The starting design was an 88-residue minibinder that laid its strands and C-terminal tail against a cupin from an uncultured Caudovirales phage. Every structure and binding outcome here was computed rather than measured.

Target sequence, possibly one domain of the protein: MIYCDIENTDYLIRAFDDSIDPMELKWHRDDEDRLIVSLDETDWQIQLEDKLPQNLNTAVFISRGEWHRVIKGTGELRVKIIKSHGFDK

Starting binder: QLLEKWKSRLKEEVDNNGNPVLLLAVELKKEDVPIFINFVSSRSSNMSLTEPEEDSDLYKAVVIFYGDGTATLDLFGADGEDSYSDII

Predicted structure:
Amino acid sequence: MIYCDIENTDYLIRAFDDSIDPMELKWHRDDEDRLIVSLDETDWQIQLEDKLPQNLNTAVFISRGEWHRVIKGTGELRVKIIKSHGFDK
Amino acid sequence: QLLEKWKSRLKEEVDNNGNPVLLLAVELKKEDVPIFINFVSSRSSNMSLTEPEEDSDLYKAVVIFYGDGTATLDLFGADGEDSYSDII
Repeated sequence: MIYCDIENTDYLIRAFDDSIDPMELKWHRDDEDRLIVSLDETDWQIQLEDKLPQNLNTAVFISRGEWHRVIKGTGELRVKIIKSHGFDK
Repeated sequence: QLLEKWKSRLKEEVDNNGNPVLLLAVELKKEDVPIFINFVSSRSSNMSLTEPEEDSDLYKAVVIFYGDGTATLDLFGADGEDSYSDII
């Protein structure tokens, strides 16, 4: 497992260790909307399929089914992930 | 027809330094991958290619064409069970 989680009902905090293999940070998609922001200042980035890599120091919204990847920076990354099941209306 | 489709999908963006770049994100059948690699290579002076380790029938390709003539091309399988991985 490349991260550790602390989870509650509405969000989770996910920590990625500095020592992870960047090859584990694959392009992927999720089946629910997510809002992502780093708890600490970081040079780690996220790249959505149709955008340039962007920093995680401001919130990033990722739609359900949207391909994306994490780009490893230096040090630990601690992100707050707010999951929102897709609204059907 | 493929080349015209890909050219129409190019998106103009600006990098962190204010320089114009082009983005391209497409889905490719396995048989079209070599054609796409040649397309990217022919439009750049230097191409950095990241290939997937596993064989697949369907791929996603994400390309950035930089102003200095370099390009990055990421290829990854789009039909595997692990396309839905809980990373972020």

The binder's strands covered the target's Trp27, Trp67 and the loop from Glu49 to Leu52, with binder Lys60 and Asp74 forming salt bridges to target Glu49 and Arg69. In the tail, Asp86 paired with target Arg14 and Arg34, while Ile88 nestled among target Phe16, Ile36, Val70 and Val79.

The first mutant had isoleucine in place of Phe76, on the binder's fifth strand, and its predicted binding trailed that of the parent sequence. Isoleucine still reached target Trp27 and Trp67, but a branched aliphatic group probably fitted their flat rings less well than phenylalanine did.

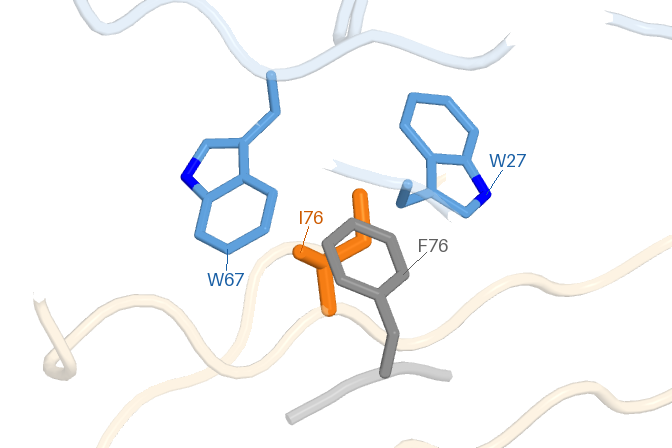
Isoleucine in place of Phe76 beside target Trp27 and Trp67, with the old side chain gray, the new one orange and target residues blue. These views use one predicted model apiece and draw its polar contacts as dashes; the text follows the consensus of the predictions, so the two can differ.

Carrying threonine in place of Glu53, the binder was predicted to bind about as well as the parent sequence. This loop glutamate had only grazed target Met23, and threonine made no lasting contact, so little was at stake.

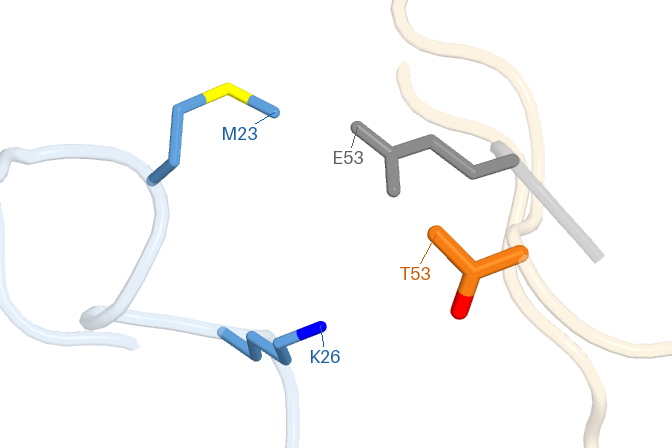
Threonine in place of Glu53, with target Met23 and Lys26.

With glutamine in place of both Ala78 and Asp86, leucine in place of Ile87 and tyrosine in place of Ile88, the binder likely ranked below the parent sequence. Gln78 leaned on target Trp67, but the tail lost its grip. Gln86 traded the arginine salt bridges for a hydrogen bond to target Asp31, Leu87 made only glancing contacts, and Tyr88 lay against target Arg14 and Arg34, outside the hydrophobic pocket. Those losses plausibly explained the drop, though no single mutation could be blamed.

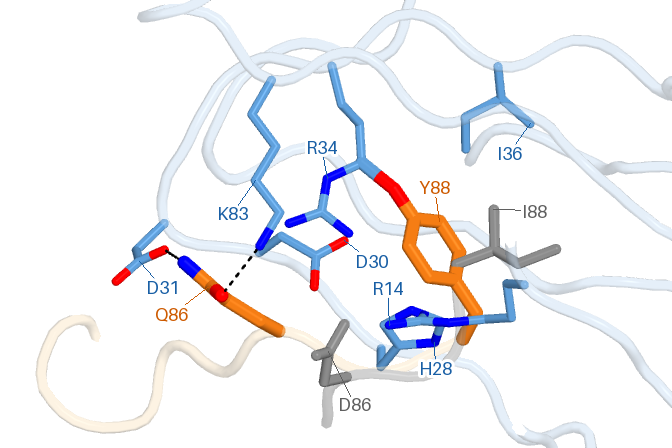
Tyrosine in place of Ile88 and glutamine in place of Asp86, near target Arg14, His28, Asp30, Asp31, Arg34 and Ile36.

Tyrosine in place of Phe76 weakened predicted binding. The ring still met target Trp27 and Trp67, so aromatic character alone was apparently not enough. The added hydroxyl may have been awkward to accommodate between these surfaces.

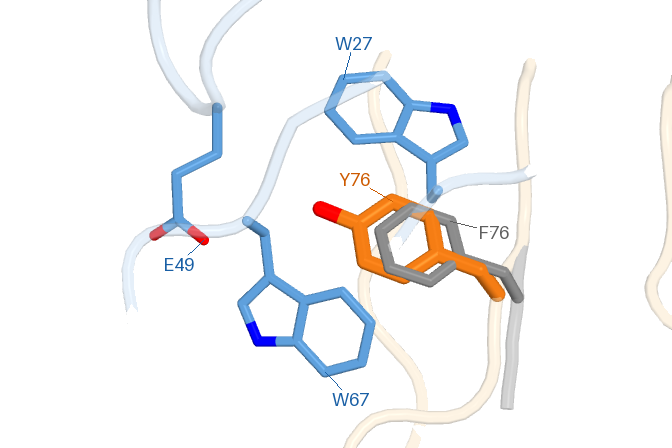
Tyrosine in place of Phe76, with target Trp27, Glu49 and Trp67.

The next mutant combined threonine in place of Glu13, lysine in place of Leu23, glutamate in place of Lys60 and alanine in place of Ser85. Its expected affinity fell sharply, and it could not be placed reliably on the target. In the parent sequence, Glu13 and Leu23 had touched target Leu52, Ser85 had touched target His28, and Lys60 had paired with target Glu49. In that pose, Glu60 would face a like charge and Lys23 would bring a charge to a hydrophobic contact, either of which could have hurt.

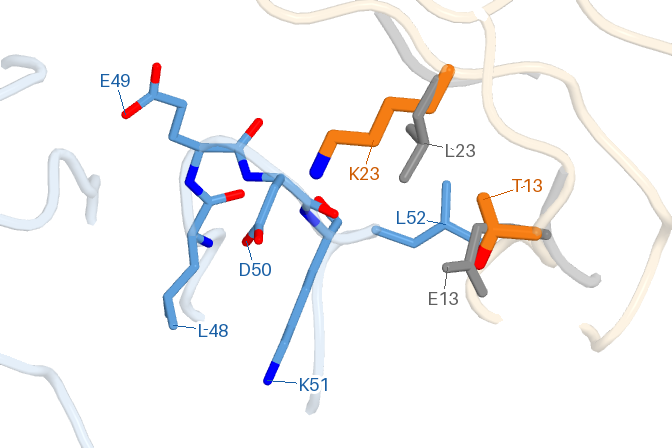
Lysine in place of Leu23 and threonine in place of Glu13, laid onto the earlier design's pose beside target residues Leu48 through Leu52.

The predicted effect of arginine in place of Phe76 was that binding got much weaker. No trustworthy binding arrangement emerged. Arginine can stack on tryptophan, but here a long, charged side chain seemed a poor substitute for a compact nonpolar ring.

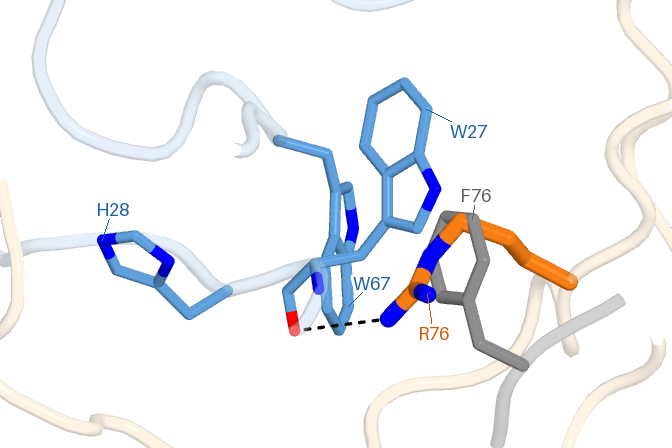
Arginine in place of Phe76, with target Trp27, His28 and Trp67.

Predicted binding by the mutant with leucine in place of Phe76 fell short of the parent sequence's. Like isoleucine, leucine kept contact with target Trp27 and Trp67, suggesting that shape mattered here as well as hydrophobicity.

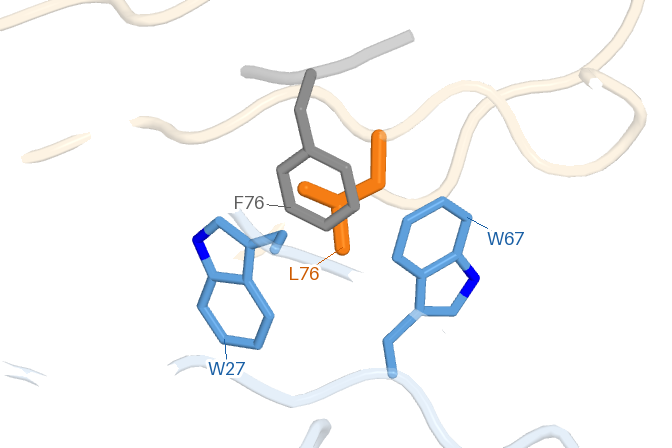
Leucine in place of Phe76, with target Trp27 and Trp67.

Carrying glutamine in place of Asp82, the binder was no different in computed affinity from the parent sequence. Neither residue held a consistent target contact from this loop. Elsewhere, binder Val62 reached target Glu49 and the Asp86 backbone hydrogen-bonded to target Arg14, with no evident benefit.

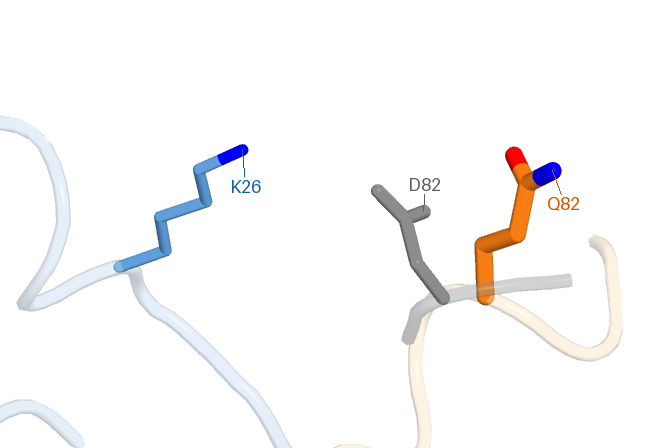
Glutamine in place of Asp82, with target Lys26.

With leucine in place of Ile87 on its own, the binder likely ranked alongside the parent sequence. Leucine kept the backbone hydrogen bond to target Arg14 and the contact with His28, exchanging Phe16 for Ile2 and Tyr3, while binder Ile88 lost its backbone bond to target Arg34. This swap alone therefore seemed unlikely to explain the earlier tail mutant's decline.

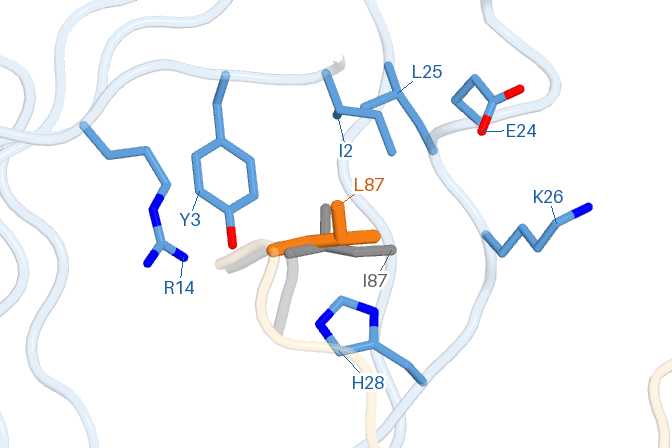
Leucine in place of Ile87, among target Ile2, Tyr3, Arg14, Glu24, Leu25, Lys26 and His28.

Asparagine in place of Phe76 reduced predicted binding and left the binder's position uncertain. A small polar amide presumably could not cover the target's tryptophans. Taken together, the substitutions here pointed to a need for a flat, fully nonpolar side chain.

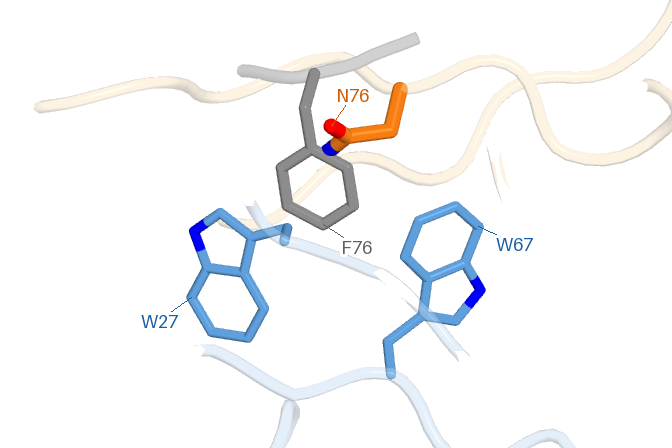
Asparagine in place of Phe76, with target Trp27 and Trp67.

Then came arginine in place of Lys60, on the fourth strand, which raised the expected affinity. Arginine preserved the salt bridge to target Glu49 and the contact with Trp67. Binder Val62 also reached Glu49, while binder Glu13 left target Leu52. The broad, flat guanidinium group may have served the neighboring carboxylate and indole better than lysine's amine. This mutant became the parent sequence.

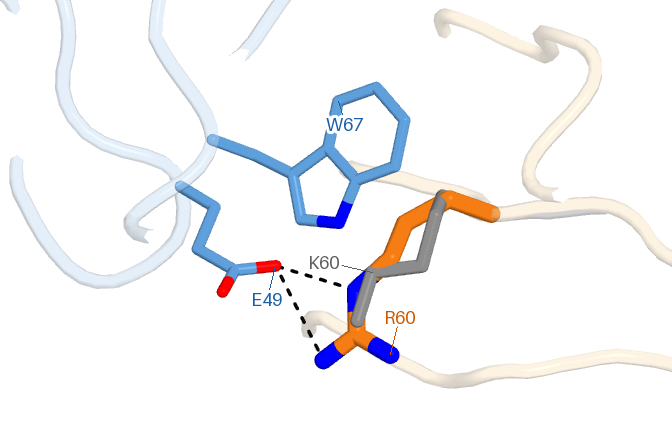
Arginine in place of Lys60, with target Glu49 and Trp67.

The predicted effect of alanine in place of Ser83 was that binding got neither stronger nor weaker. The loop lost a side-chain hydrogen bond to target Arg29 but kept its backbone bond to that residue and its contact with Trp67, and binder Ile87 picked up target Leu25. The hydroxyl appeared dispensable.

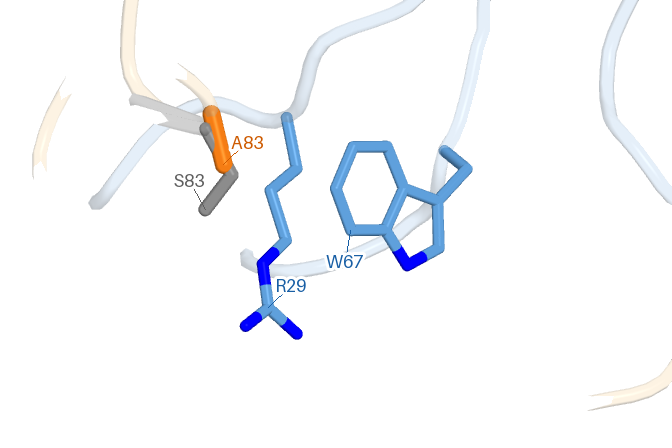
Alanine in place of Ser83, with target Arg29 and Trp67.

Modelled binding by the mutant with serine in place of Ala25 resembled that of the parent sequence. From the second strand, serine stayed against target Glu49 and added a hydrogen bond to it. That bond may only have repaid the cost of taking the polar groups out of water.

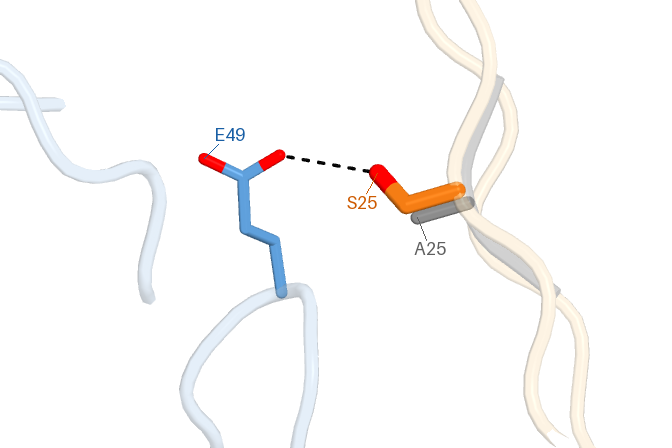
Serine in place of Ala25, with target Glu49.

Carrying threonine in place of Val14, valine in place of Asp15, asparagine in place of Ala25 and glutamine in place of Tyr84, the binder was predicted to be weaker than the parent sequence. Thr14 lost a faint contact with target Leu52, which Val15 now engaged. Asn25 hydrogen-bonded to target Glu49 and Asp50, and the tail gained backbone bonds. However, binder Arg60 lost its salt bridge, Lys11 lost its bond to the target's Asp50 backbone, and Gln84 only skimmed the area where tyrosine had rested on target Arg29, Asp30 and Asp31. The losses apparently outweighed the gains.

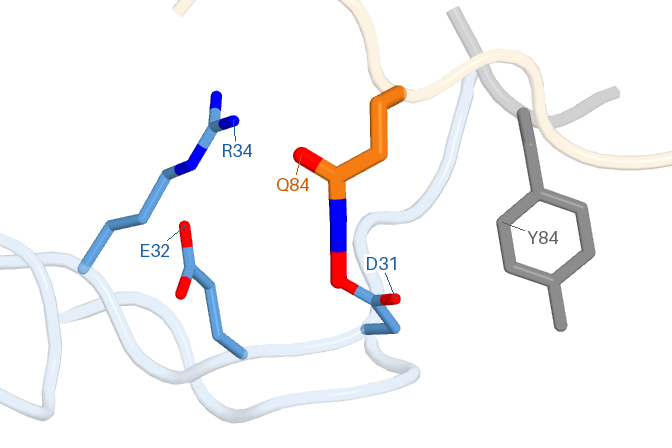
Glutamine in place of Tyr84, with the old binder laid onto the new pose near target Asp31, Glu32 and Arg34.

With histidine in place of Lys11, serine in place of Ala25, and alanine in place of both Gly77 and Ser83, the binder likely ranked above the parent sequence. On the first strand, His11 kept the bond to the target's Asp50 backbone and also settled against that residue. Ser25 and Ala83 behaved as before, and Ala77, like glycine, only brushed target Trp67. Binder Asp82 and Ile87 gained contacts with target Lys26 and Leu25, while binder Leu23 left target Leu52.

Since Ser25 and Ala83 had each been neutral alone, the gain could have come from histidine's extra contact, a strand stiffened by replacing glycine, or the combination. All four mutations were carried forward into the new parent sequence.

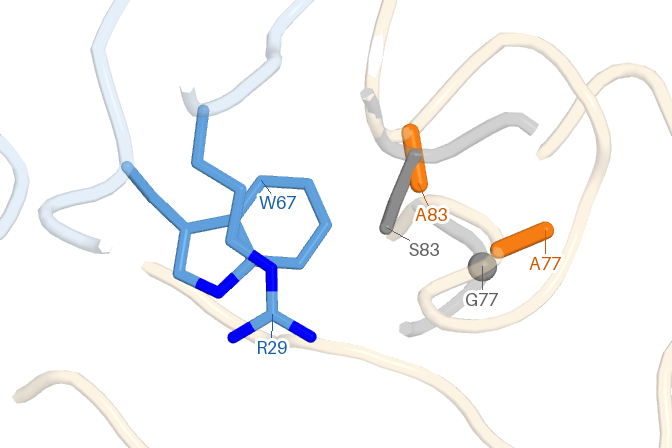
Alanine in place of Ser83 and Gly77, with target Arg29 and Trp67.

Lysine in place of Ser41 left predicted binding unchanged. That was consistent with its position on the binder's second helix, where neither side chain engaged the target.

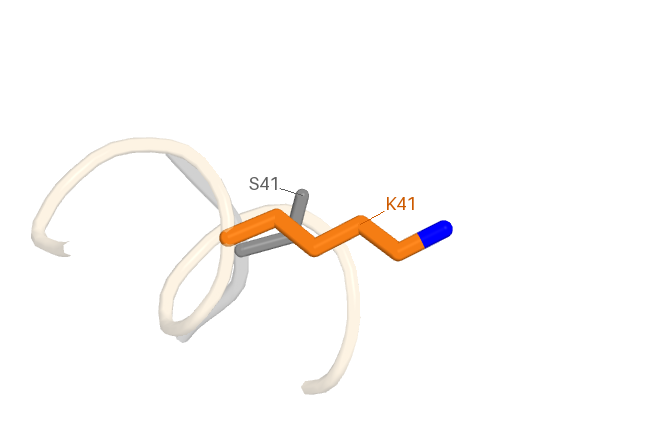
Lysine in place of Ser41, with no target residue close enough to be drawn.

Next was phenylalanine in place of Leu28, on the second strand, and the expected affinity rose. Neither residue made a stable contact with the target, so the interface did not explain the gain. Better packing within the binder was one untested possibility. The mutation was kept in the parent sequence.

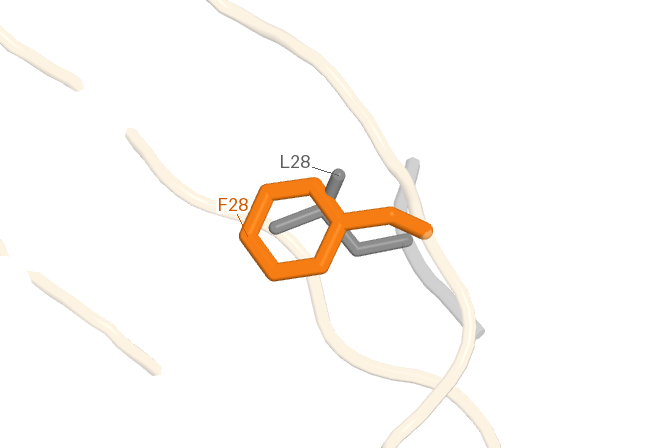
Phenylalanine in place of Leu28, with no target residue close enough to be drawn.

The combined effect of methionine in place of Leu23, alanine in place of Leu24, lysine in place of Glu53 and tyrosine in place of Ile64 was that predicted binding got far weaker. Met23 spread across target Asp50, Lys51 and Leu52, Ala24 grazed Asp50, and Tyr64 added a hydrogen bond to target Gln47. But Lys53 gave up the Met23 contact and Lys26 salt bridge on the target that Glu53 had by then acquired. Binder Asp74 also let go of target Trp27, and Asp82 of Lys26. Charge reversal, added bulk or a destabilized fold could each have contributed.

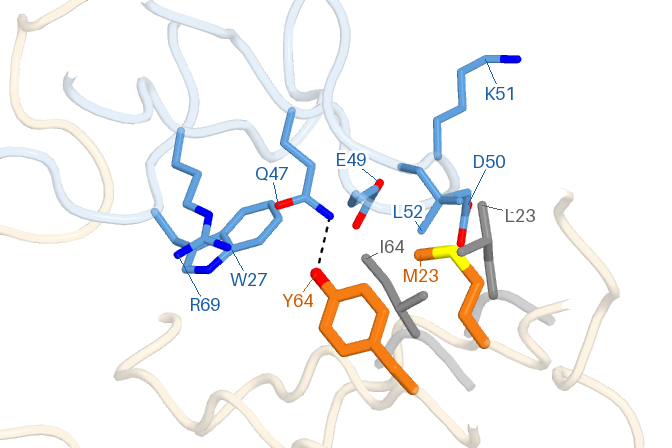
Methionine in place of Leu23 and tyrosine in place of Ile64, near target Trp27, Gln47, Glu49, Asp50, Lys51, Leu52 and Arg69.

Predicted binding by the mutant with phenylalanine in place of Val62 lagged far behind that of the parent sequence. The ring kept valine's contacts with target Trp27 and Glu49 and added Trp67. Binder Ser25 and Tyr84 gained contacts too, while Asp82 lost target Lys26. These changes did not explain so large a drop, although a bulky ring on the fourth strand may have crowded the center of the interface.

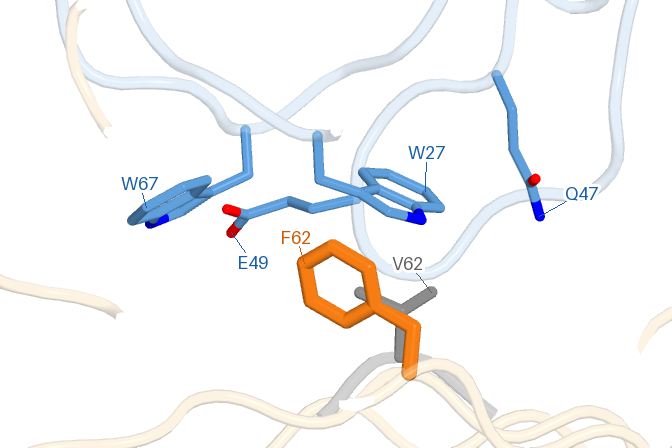
Phenylalanine in place of Val62, with target Trp27, Gln47, Glu49 and Trp67.

The best design overall carried His11, Ser25, Phe28, Arg60, Ala77 and Ala83. It was predicted to bind far better than the starting design, with a confidently modelled interface.

Final binder: QLLEKWKSRLHEEVDNNGNPVLLLSVEFKKEDVPIFINFVSSRSSNMSLTEPEEDSDLYRAVVIFYGDGTATLDLFAADGEDAYSDII

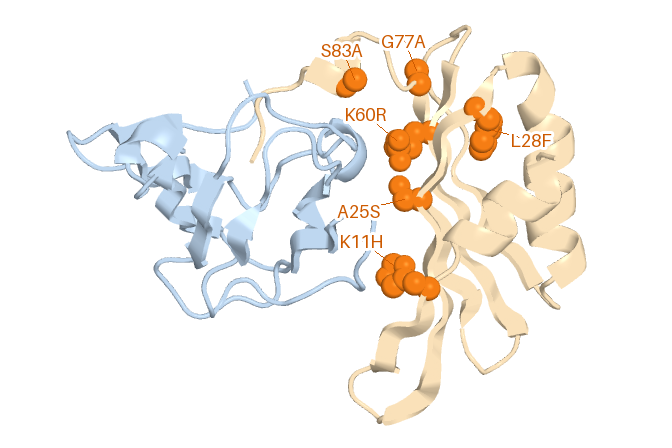
The whole final complex, with the target pale blue, the binder pale orange and side chains that differ from the start shown as orange spheres.

For this target, the predictions favored covering Trp27 and Trp67 with phenylalanine at binder position 76, supported by a small valine at 62. They favored arginine at binder position 60 to meet target Glu49 and Trp67. Around this center, the best design kept Asp74 against target Trp27 and Arg69, hydrophobic Val21, Leu23 and Ile64 along target Lys51 and Leu52, His11 at target Asp50, and acidic Glu53 and Asp82 near target Lys26. Phenylalanine at binder position 28 was also favored, for reasons the contacts did not reveal.

In the tail, the models supported an acid at 86 for target Arg14 and Arg34, isoleucine or leucine at 87, and isoleucine at 88 for the hydrophobic pocket, although 86 and 88 were only changed as part of a group. Alanine or serine served at binder positions 25 and 83. The predictions argued against every replacement tried for Phe76, against a bulky ring at 62, and, less directly, against reversing the charge at 53 or 60. Extra contacts alone were a poor guide, since several mutants gained them and were still predicted to bind less well.